Substitutions in a minibinder directed at KhpA

Target, the RNA-binding protein KhpA from Lentisphaerota: MQMFGKKDSSSAPAAAKSIDKKTPAGSADLENFVDYVVRALVDQPDAVRVEIEKLENSTLIKINCAKEDMGKVIGKNGKTIMAIRSLVSGAGGRLGQKFSVEVVE

Starting binder, a 65-residue minibinder: PSESGKDLLKFVLYFIDFMENGKPPFSEEELREIFKESRKEVSDSDKFFFDILKDIFLKEMEKKQ

In silico complex, binder last:
């Protein structure tokens, strides 16, 4: 069962409440939030992939999108990706976790 | 789709635009009021992100002074 991501199989609602113990948003909610934001920035939202990689002392959020959209995610002078990193860092501070963000090919 | 998700995204995009162009779209007082009003009808999960966005937005506005 995914932690979030809305199961739209309308005929079979699942009560998987016991696996989600976070009171504030967790890493899955942050992953979904970054995904939602990045899709809004690009011309090919269906090509956006956001994945989580757990590292030893941090969690890496990897953003991939169409090659033509990389500049839209990075932004002028890297300001857009810096804004995304600030949001992720703020969430990390609240969660007591370290997060990193990388745009990957 | 949640209505609160659309409002949150809108303010994220305002923040990105501010970071790129250096011009805050609201005064500090206006920003605090807008977040206060927008926050009233959102889930606890969305409130989490609203509060983070408000804090970083205000912080970056201070740096531009």
């Amino acid at each position: 069962m995914q932690m979030f991501g809305k199961k739209d199989s309308s005929s079979a609602p699942a009560a998987a409440k016991s696996i989600d113990k976070k009171t504030p948003a967790g890493s899955a909610d942050l992953e979904n939030f970054v995904d939602y934001v990045v899709r809004a920035l690009v011309d090919q939202p269906d090509a956006v992939r956001v994945e989580i990689e757990k590292l030893e002392n941090s969690t890496l959020i990897k953003i991939n999108c169409a090659k033509e959209d990389m500049g839209k995610v990075i932004g002028k002078n890297g300001k857009t990706i810096m804004a995304i990193r600030s949001l992720v860092s703020g969430a990390g501070g609240r969660l007591g976790q370290k997060f990193s963000v990388e745009v990957v090919e | 789709p949640s209505e609160s998700g659309k409002d949150l995204l809108k303010f994220v995009l305002y923040f990105i635009d501010f970071m790129e162009n250096g011009k805050p779209p609201f005064s500090e007082e206006e920003l605090r009021e807008i977040f206060k009003e927008s926050r009233k009808e959102v889930s606890d999960s969305d409130k989490f992100f609203f509060d983070i966005l408000k804090d970083i937005f205000l912080k970056e506005m201070e740096k531009k002074q």

The site was largely helical. The binder's helix 1 lay along target F33, Y36, V37, A40, L41, K79, T80, A83 and L87, while its helix 3 mainly covered D29, L30, F33 and the stretch from S86 to L95. All structures and outcomes described here were computed, and none was tested experimentally. Each variant was made from, and compared with, the best design so far.

1. With K6→R and I56→V, predicted affinity increased, and both substitutions were kept. In helix 1, R6 only grazed target Y36, as lysine had. In helix 3, the smaller V56 retained contact with target S86 and L87, while L87 exchanged binder V12 for F15 as a partner. These small rearrangements did not clearly explain the gain.

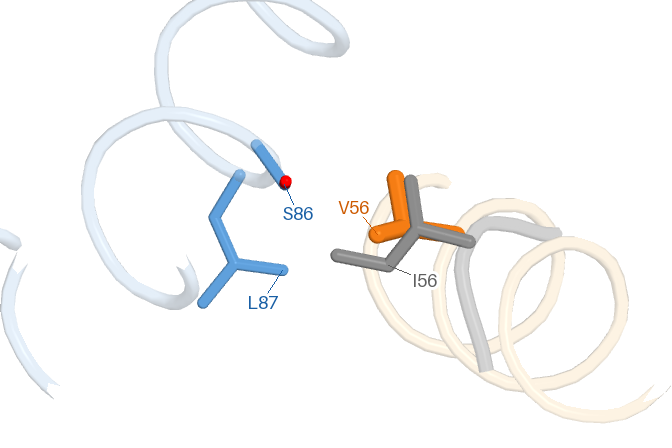
I56→V beside target S86 and L87, with the old side chain gray, the new one orange and target residues blue. The close-ups each come from a single predicted structure, whose polar contacts are dashed; the text counts only contacts that most of the models share.

2. Carrying L53→R and E60→T, the binder was predicted to bind far less readily, and it could not be placed reliably. L53 had rested against target L87, whereas E60 had only brushed S86. A charge beside the nonpolar L87 was a plausible cause, although T60 may have contributed.

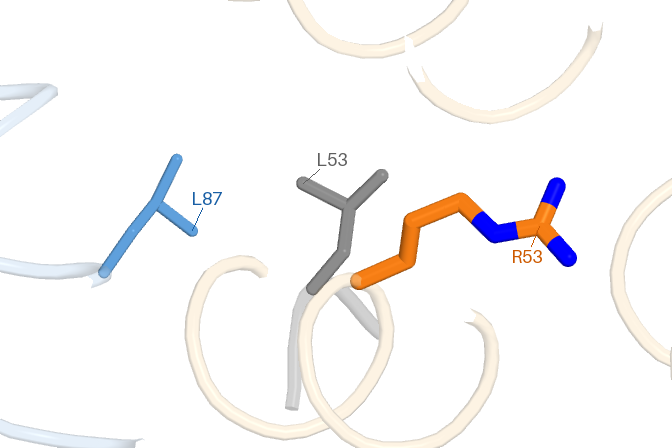
L53→R near target L87, superposed on the earlier design's pose.

3. In the I52→V, E60→Y variant, predicted recognition was poorer. In helix 3, V52 kept target G90 and A91, lost R94 and reached L87. Y60 lay against target S86 and hydrogen-bonded to it, but these added contacts brought no net benefit.

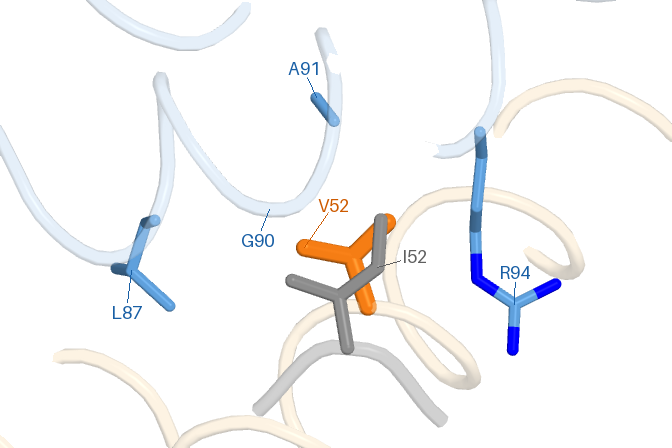
I52→V with target L87, G90, A91 and R94.

4. Modelled binding under L9→V and E60→T was severely impaired. L9 had spanned target Y36, V37 and A40; the shorter valine reached only Y36, and the backbone hydrogen bond from binder G5 to Y36 disappeared. T60 made no lasting contact. Leucine's reach probably mattered, though both variants containing T60 fared very poorly.

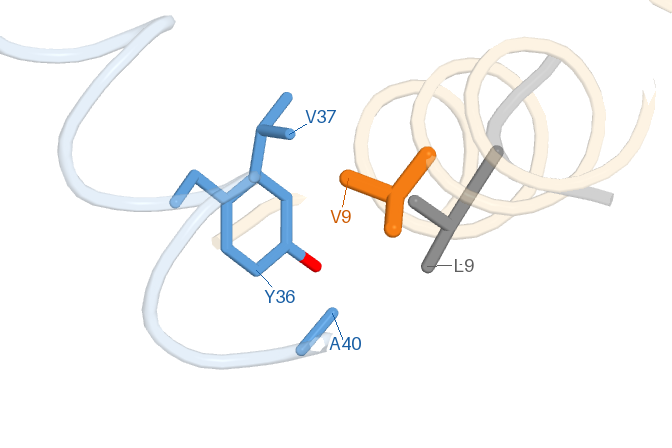
L9→V with target Y36, V37 and A40.

5. After S2→M and I16→Q, predicted affinity decreased. Binder position 2, in a loop, stayed clear of the target. In helix 1, Q16 gained a hydrogen bond to target T80 but gave up isoleucine's contact with L41, suggesting that nonpolar contact was worth more here.

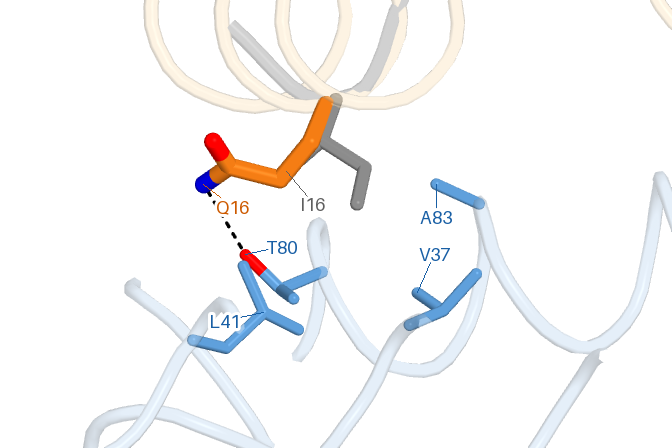
I16→Q with target V37, L41, T80 and A83.

6. With E20→T and V56→F, the binder was expected to bind much less readily, and its position became uncertain. E20 had hydrogen-bonded to target T80, and V56 had sat against S86 and L87. Threonine may have been too short to keep that bond, or phenylalanine too bulky for the space.

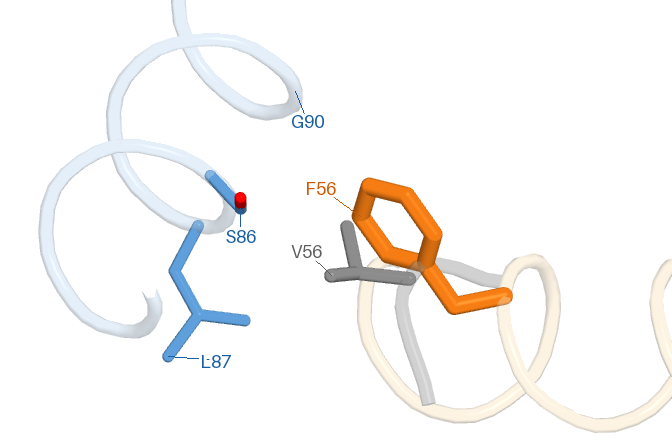
V56→F with target S86, L87 and G90.

7. In the G5→A, I52→V variant, predicted recognition improved, making it the best design so far. A5 kept the backbone hydrogen bond to target Y36 and added nonpolar contact with it, as did binder P1. Alanine also generally favors helices more than glycine does. V52 retained target G90 and A91 but lost R94, and binder L53 eased away from L87. Since I52→V had also appeared in the poorer variant 3, its effect could not be separated from those of its partners.

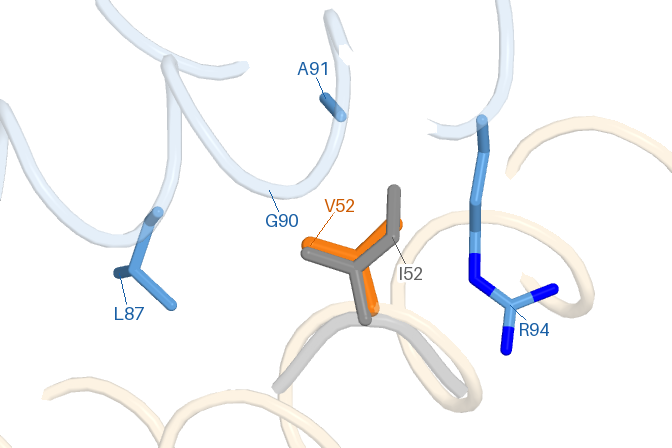
I52→V with target L87, G90, A91 and R94.

8. Computed binding under I16→K and D51→K was greatly impaired, with no dependable placement of the binder. I16 had contacted target L41 and T80, and D51 in helix 3 had lain at the edge of R94. Lysine could have been unfavorable at either position, bringing charge to a nonpolar contact or facing a like charge.

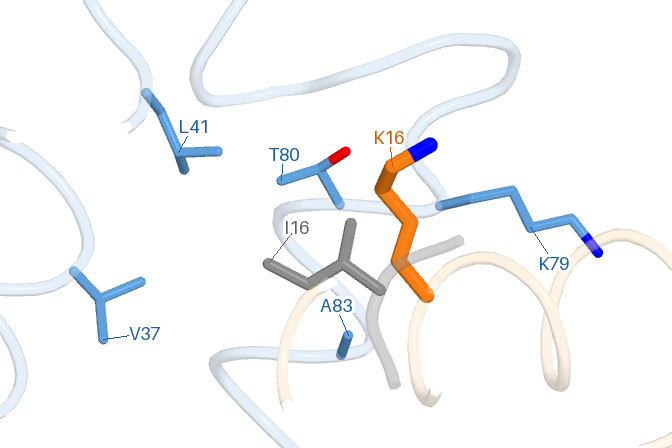
I16→K with target V37, L41, K79, T80 and A83.

9. As a result of E20→Q and F49→D, predicted affinity fell sharply and the binding mode was unresolved. F49 in helix 3 had covered target D29, L30 and F33, so aspartate probably removed hydrophobic contact while bringing a negative charge near D29. Q20 also removed the charge beside target K79.

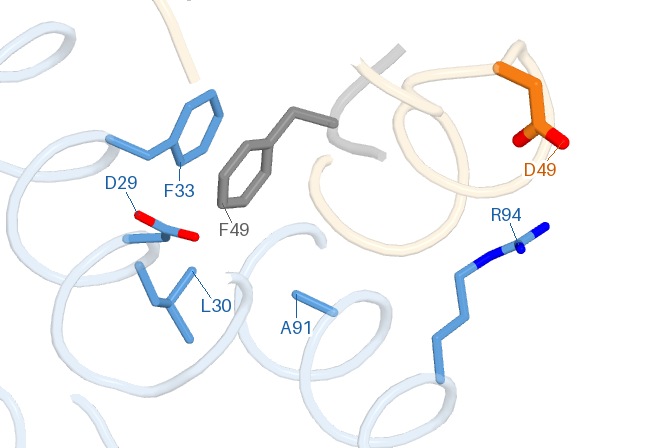
F49→D near target D29, L30 and F33, superposed on the earlier design's pose.

10. Given F49→M and L53→V, the binder was predicted to bind about as before, and neither substitution was kept. M49 retained target L30 and F33 and exchanged D29 for A91, while V53 made firmer contact with L87. Both positions appeared to tolerate another hydrophobic side chain.

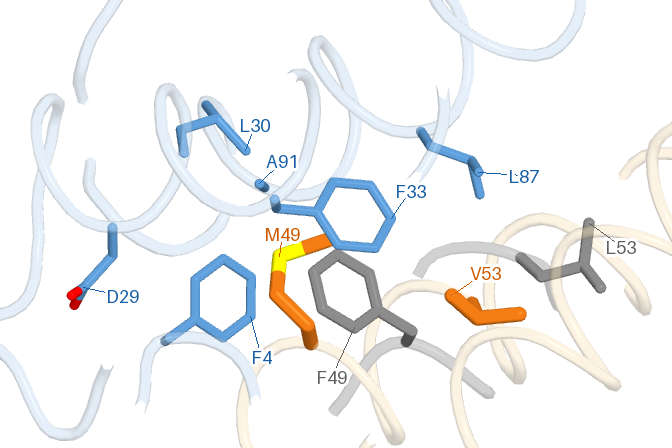
F49→M and L53→V with target D29, L30, F33, L87 and A91.

11. In the P24→A, V52→I variant, predicted recognition was poorer. The restored isoleucine added target L87 and R94 to its contacts, while binder position 24, in a loop, remained away from the target. The contacts did not explain the decline; valine may have fitted better, or proline may have steadied the loop.

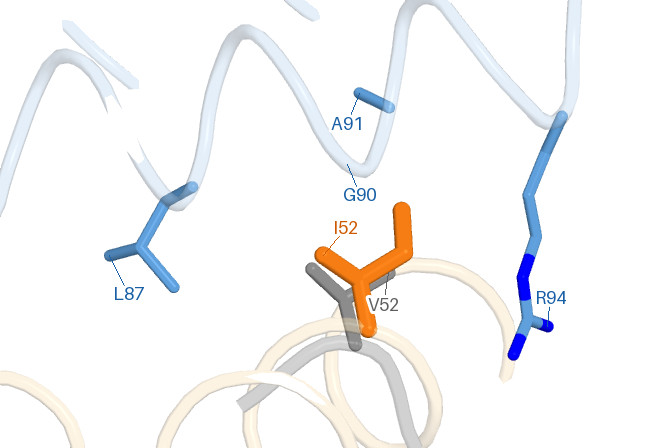
V52→I with target L87, G90, A91 and R94.

12. Modelled binding under F49→N and K64→R was strongly impaired, and no reliable complex emerged. R64, in helix 3, preserved the positive charge that had lain near target K79. The likelier cause was a small polar residue replacing the ring against target L30 and F33, consistent with variants 9 and 10.

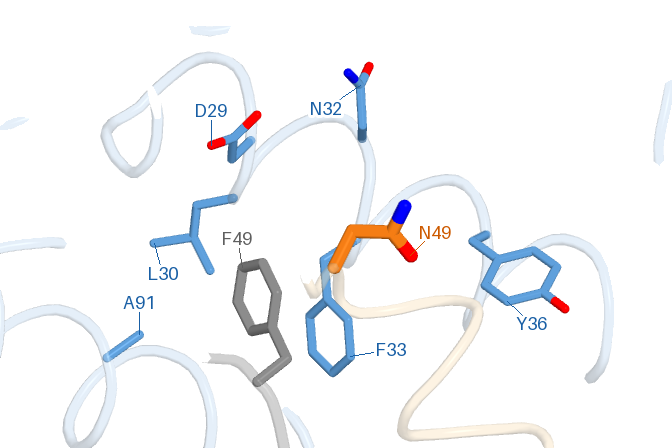
F49→N near target D29, L30 and F33, superposed on the earlier design's pose.

13. With F15→Y and L53→V, predicted affinity held roughly steady, and the best design so far was unchanged. In helix 1, Y15 kept target A83 and L87, and its hydroxyl allowed a hydrogen bond to S86. V53 again met L87. The extra bond gave no evident advantage.

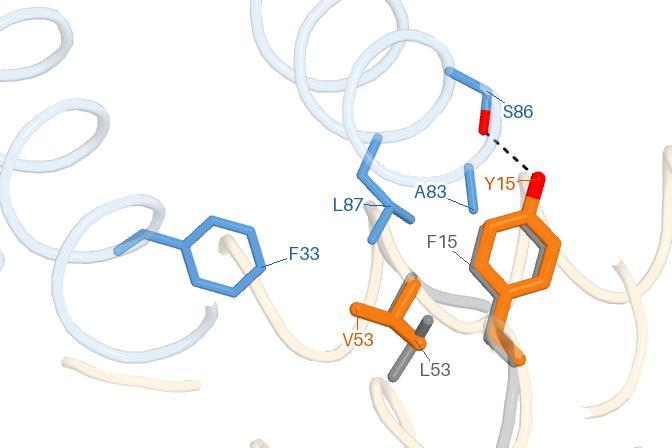
F15→Y and L53→V with target F33, A83, S86 and L87.

14. Bearing V52→S and K64→F, the binder was expected to bind far less readily. S52 hydrogen-bonded to the backbone of target A91 but lost G90. F64 removed the like charge near target K79 without making a lasting contact. Binder A5 also lost its bond to Y36, and E20 its contact with K79. Serine may have covered the G90 and A91 surface too poorly.

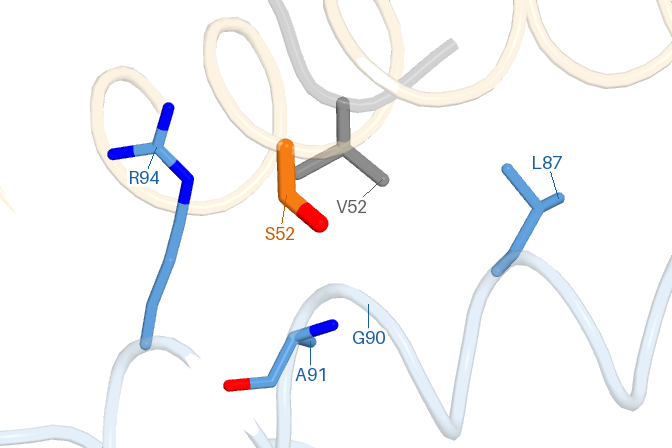
V52→S with target L87, G90, A91 and R94.

15. In the L13→G, E20→D variant, predicted recognition was poorer. The shorter D20 lost the hydrogen bond to target T80 and only skimmed K76 and K79. G13 gave up a marginal contact with target L41, which binder I16 also lost. Reduced reach or a glycine-loosened helix 1 could have been responsible.

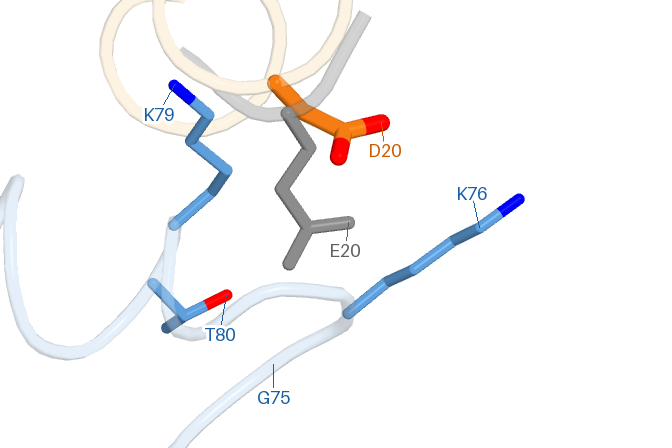
E20→D with target G75, K76, K79 and T80.

16. Computed binding under V52→L and V56→W was heavily impaired, leaving the binder's placement in doubt. The two valines had fitted against target G90 and A91, and S86 and L87, respectively. Larger residues probably crowded this helix, echoing F56 in variant 6.

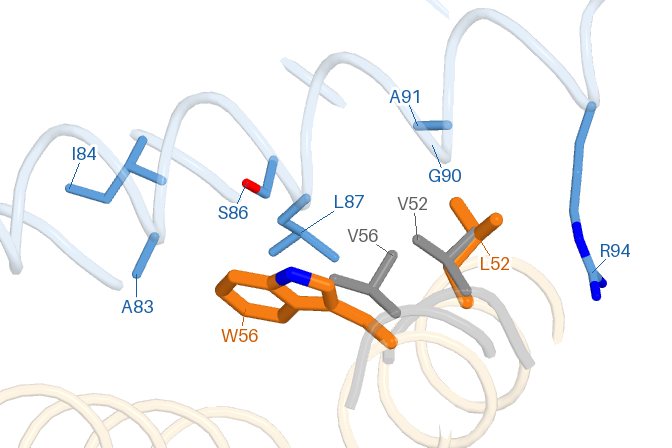
V52→L and V56→W with target S86, L87, G90 and A91.

17. Following L8→M and L9→Y, predicted affinity dropped steeply. In helix 1, M8 kept leucine's contact with target F33, but Y9 held only Y36, losing V37 and A40. Binder A5 lost both its hydrogen bond and its nonpolar contact with Y36. Tyrosine, like valine, seemed a poor match for the space leucine filled.

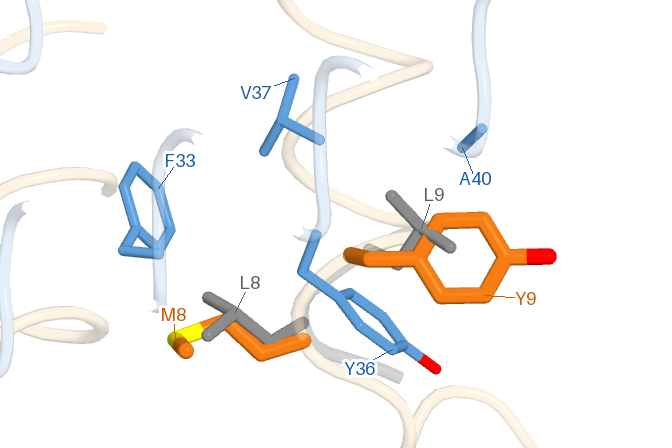
L8→M and L9→Y with target F33, Y36, V37 and A40.

The best design overall was variant 7, carrying G5→A, K6→R, I52→V and I56→V. It was predicted to bind far better than the starting binder, with a confidently modelled interface.

Final binder: PSESARDLLKFVLYFIDFMENGKPPFSEEELREIFKESRKEVSDSDKFFFDVLKDVFLKEMEKKQ

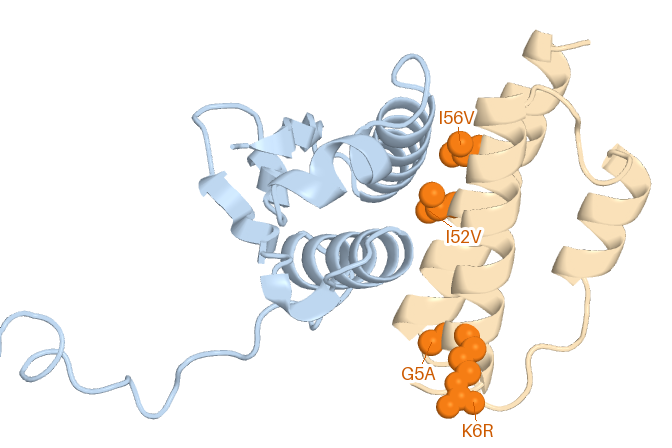
The final complex, with the target pale blue, the binder pale orange and side chains that differ from the start as orange spheres.

The predictions favored a closely fitted, mainly hydrophobic interface, although paired substitutions left individual effects as inferences. In binder helix 1, they favored alanine at 5 against target Y36, leucine at 9 across Y36, V37 and A40, and isoleucine at 16 against L41 and T80. Glutamate at 20 reached K79 and T80, and either phenylalanine or tyrosine at 15 covered A83 and L87. Binder L8 and V12 met target F33.

In helix 3, they favored phenylalanine or methionine at 49 against target L30 and F33, leucine or valine at 53 beside L87, and compact valines at 52 and 56 along S86 to A91. Binder F48 against target A91, R94 and L95, and the salt bridge from binder D55 to R94, persisted but were never varied. The predictions argued against polar or charged residues at binder positions 16, 49, 52 and 53, large rings at 9 and 56, shorter side chains at 9 and 20, and trading nonpolar contact for a hydrogen bond.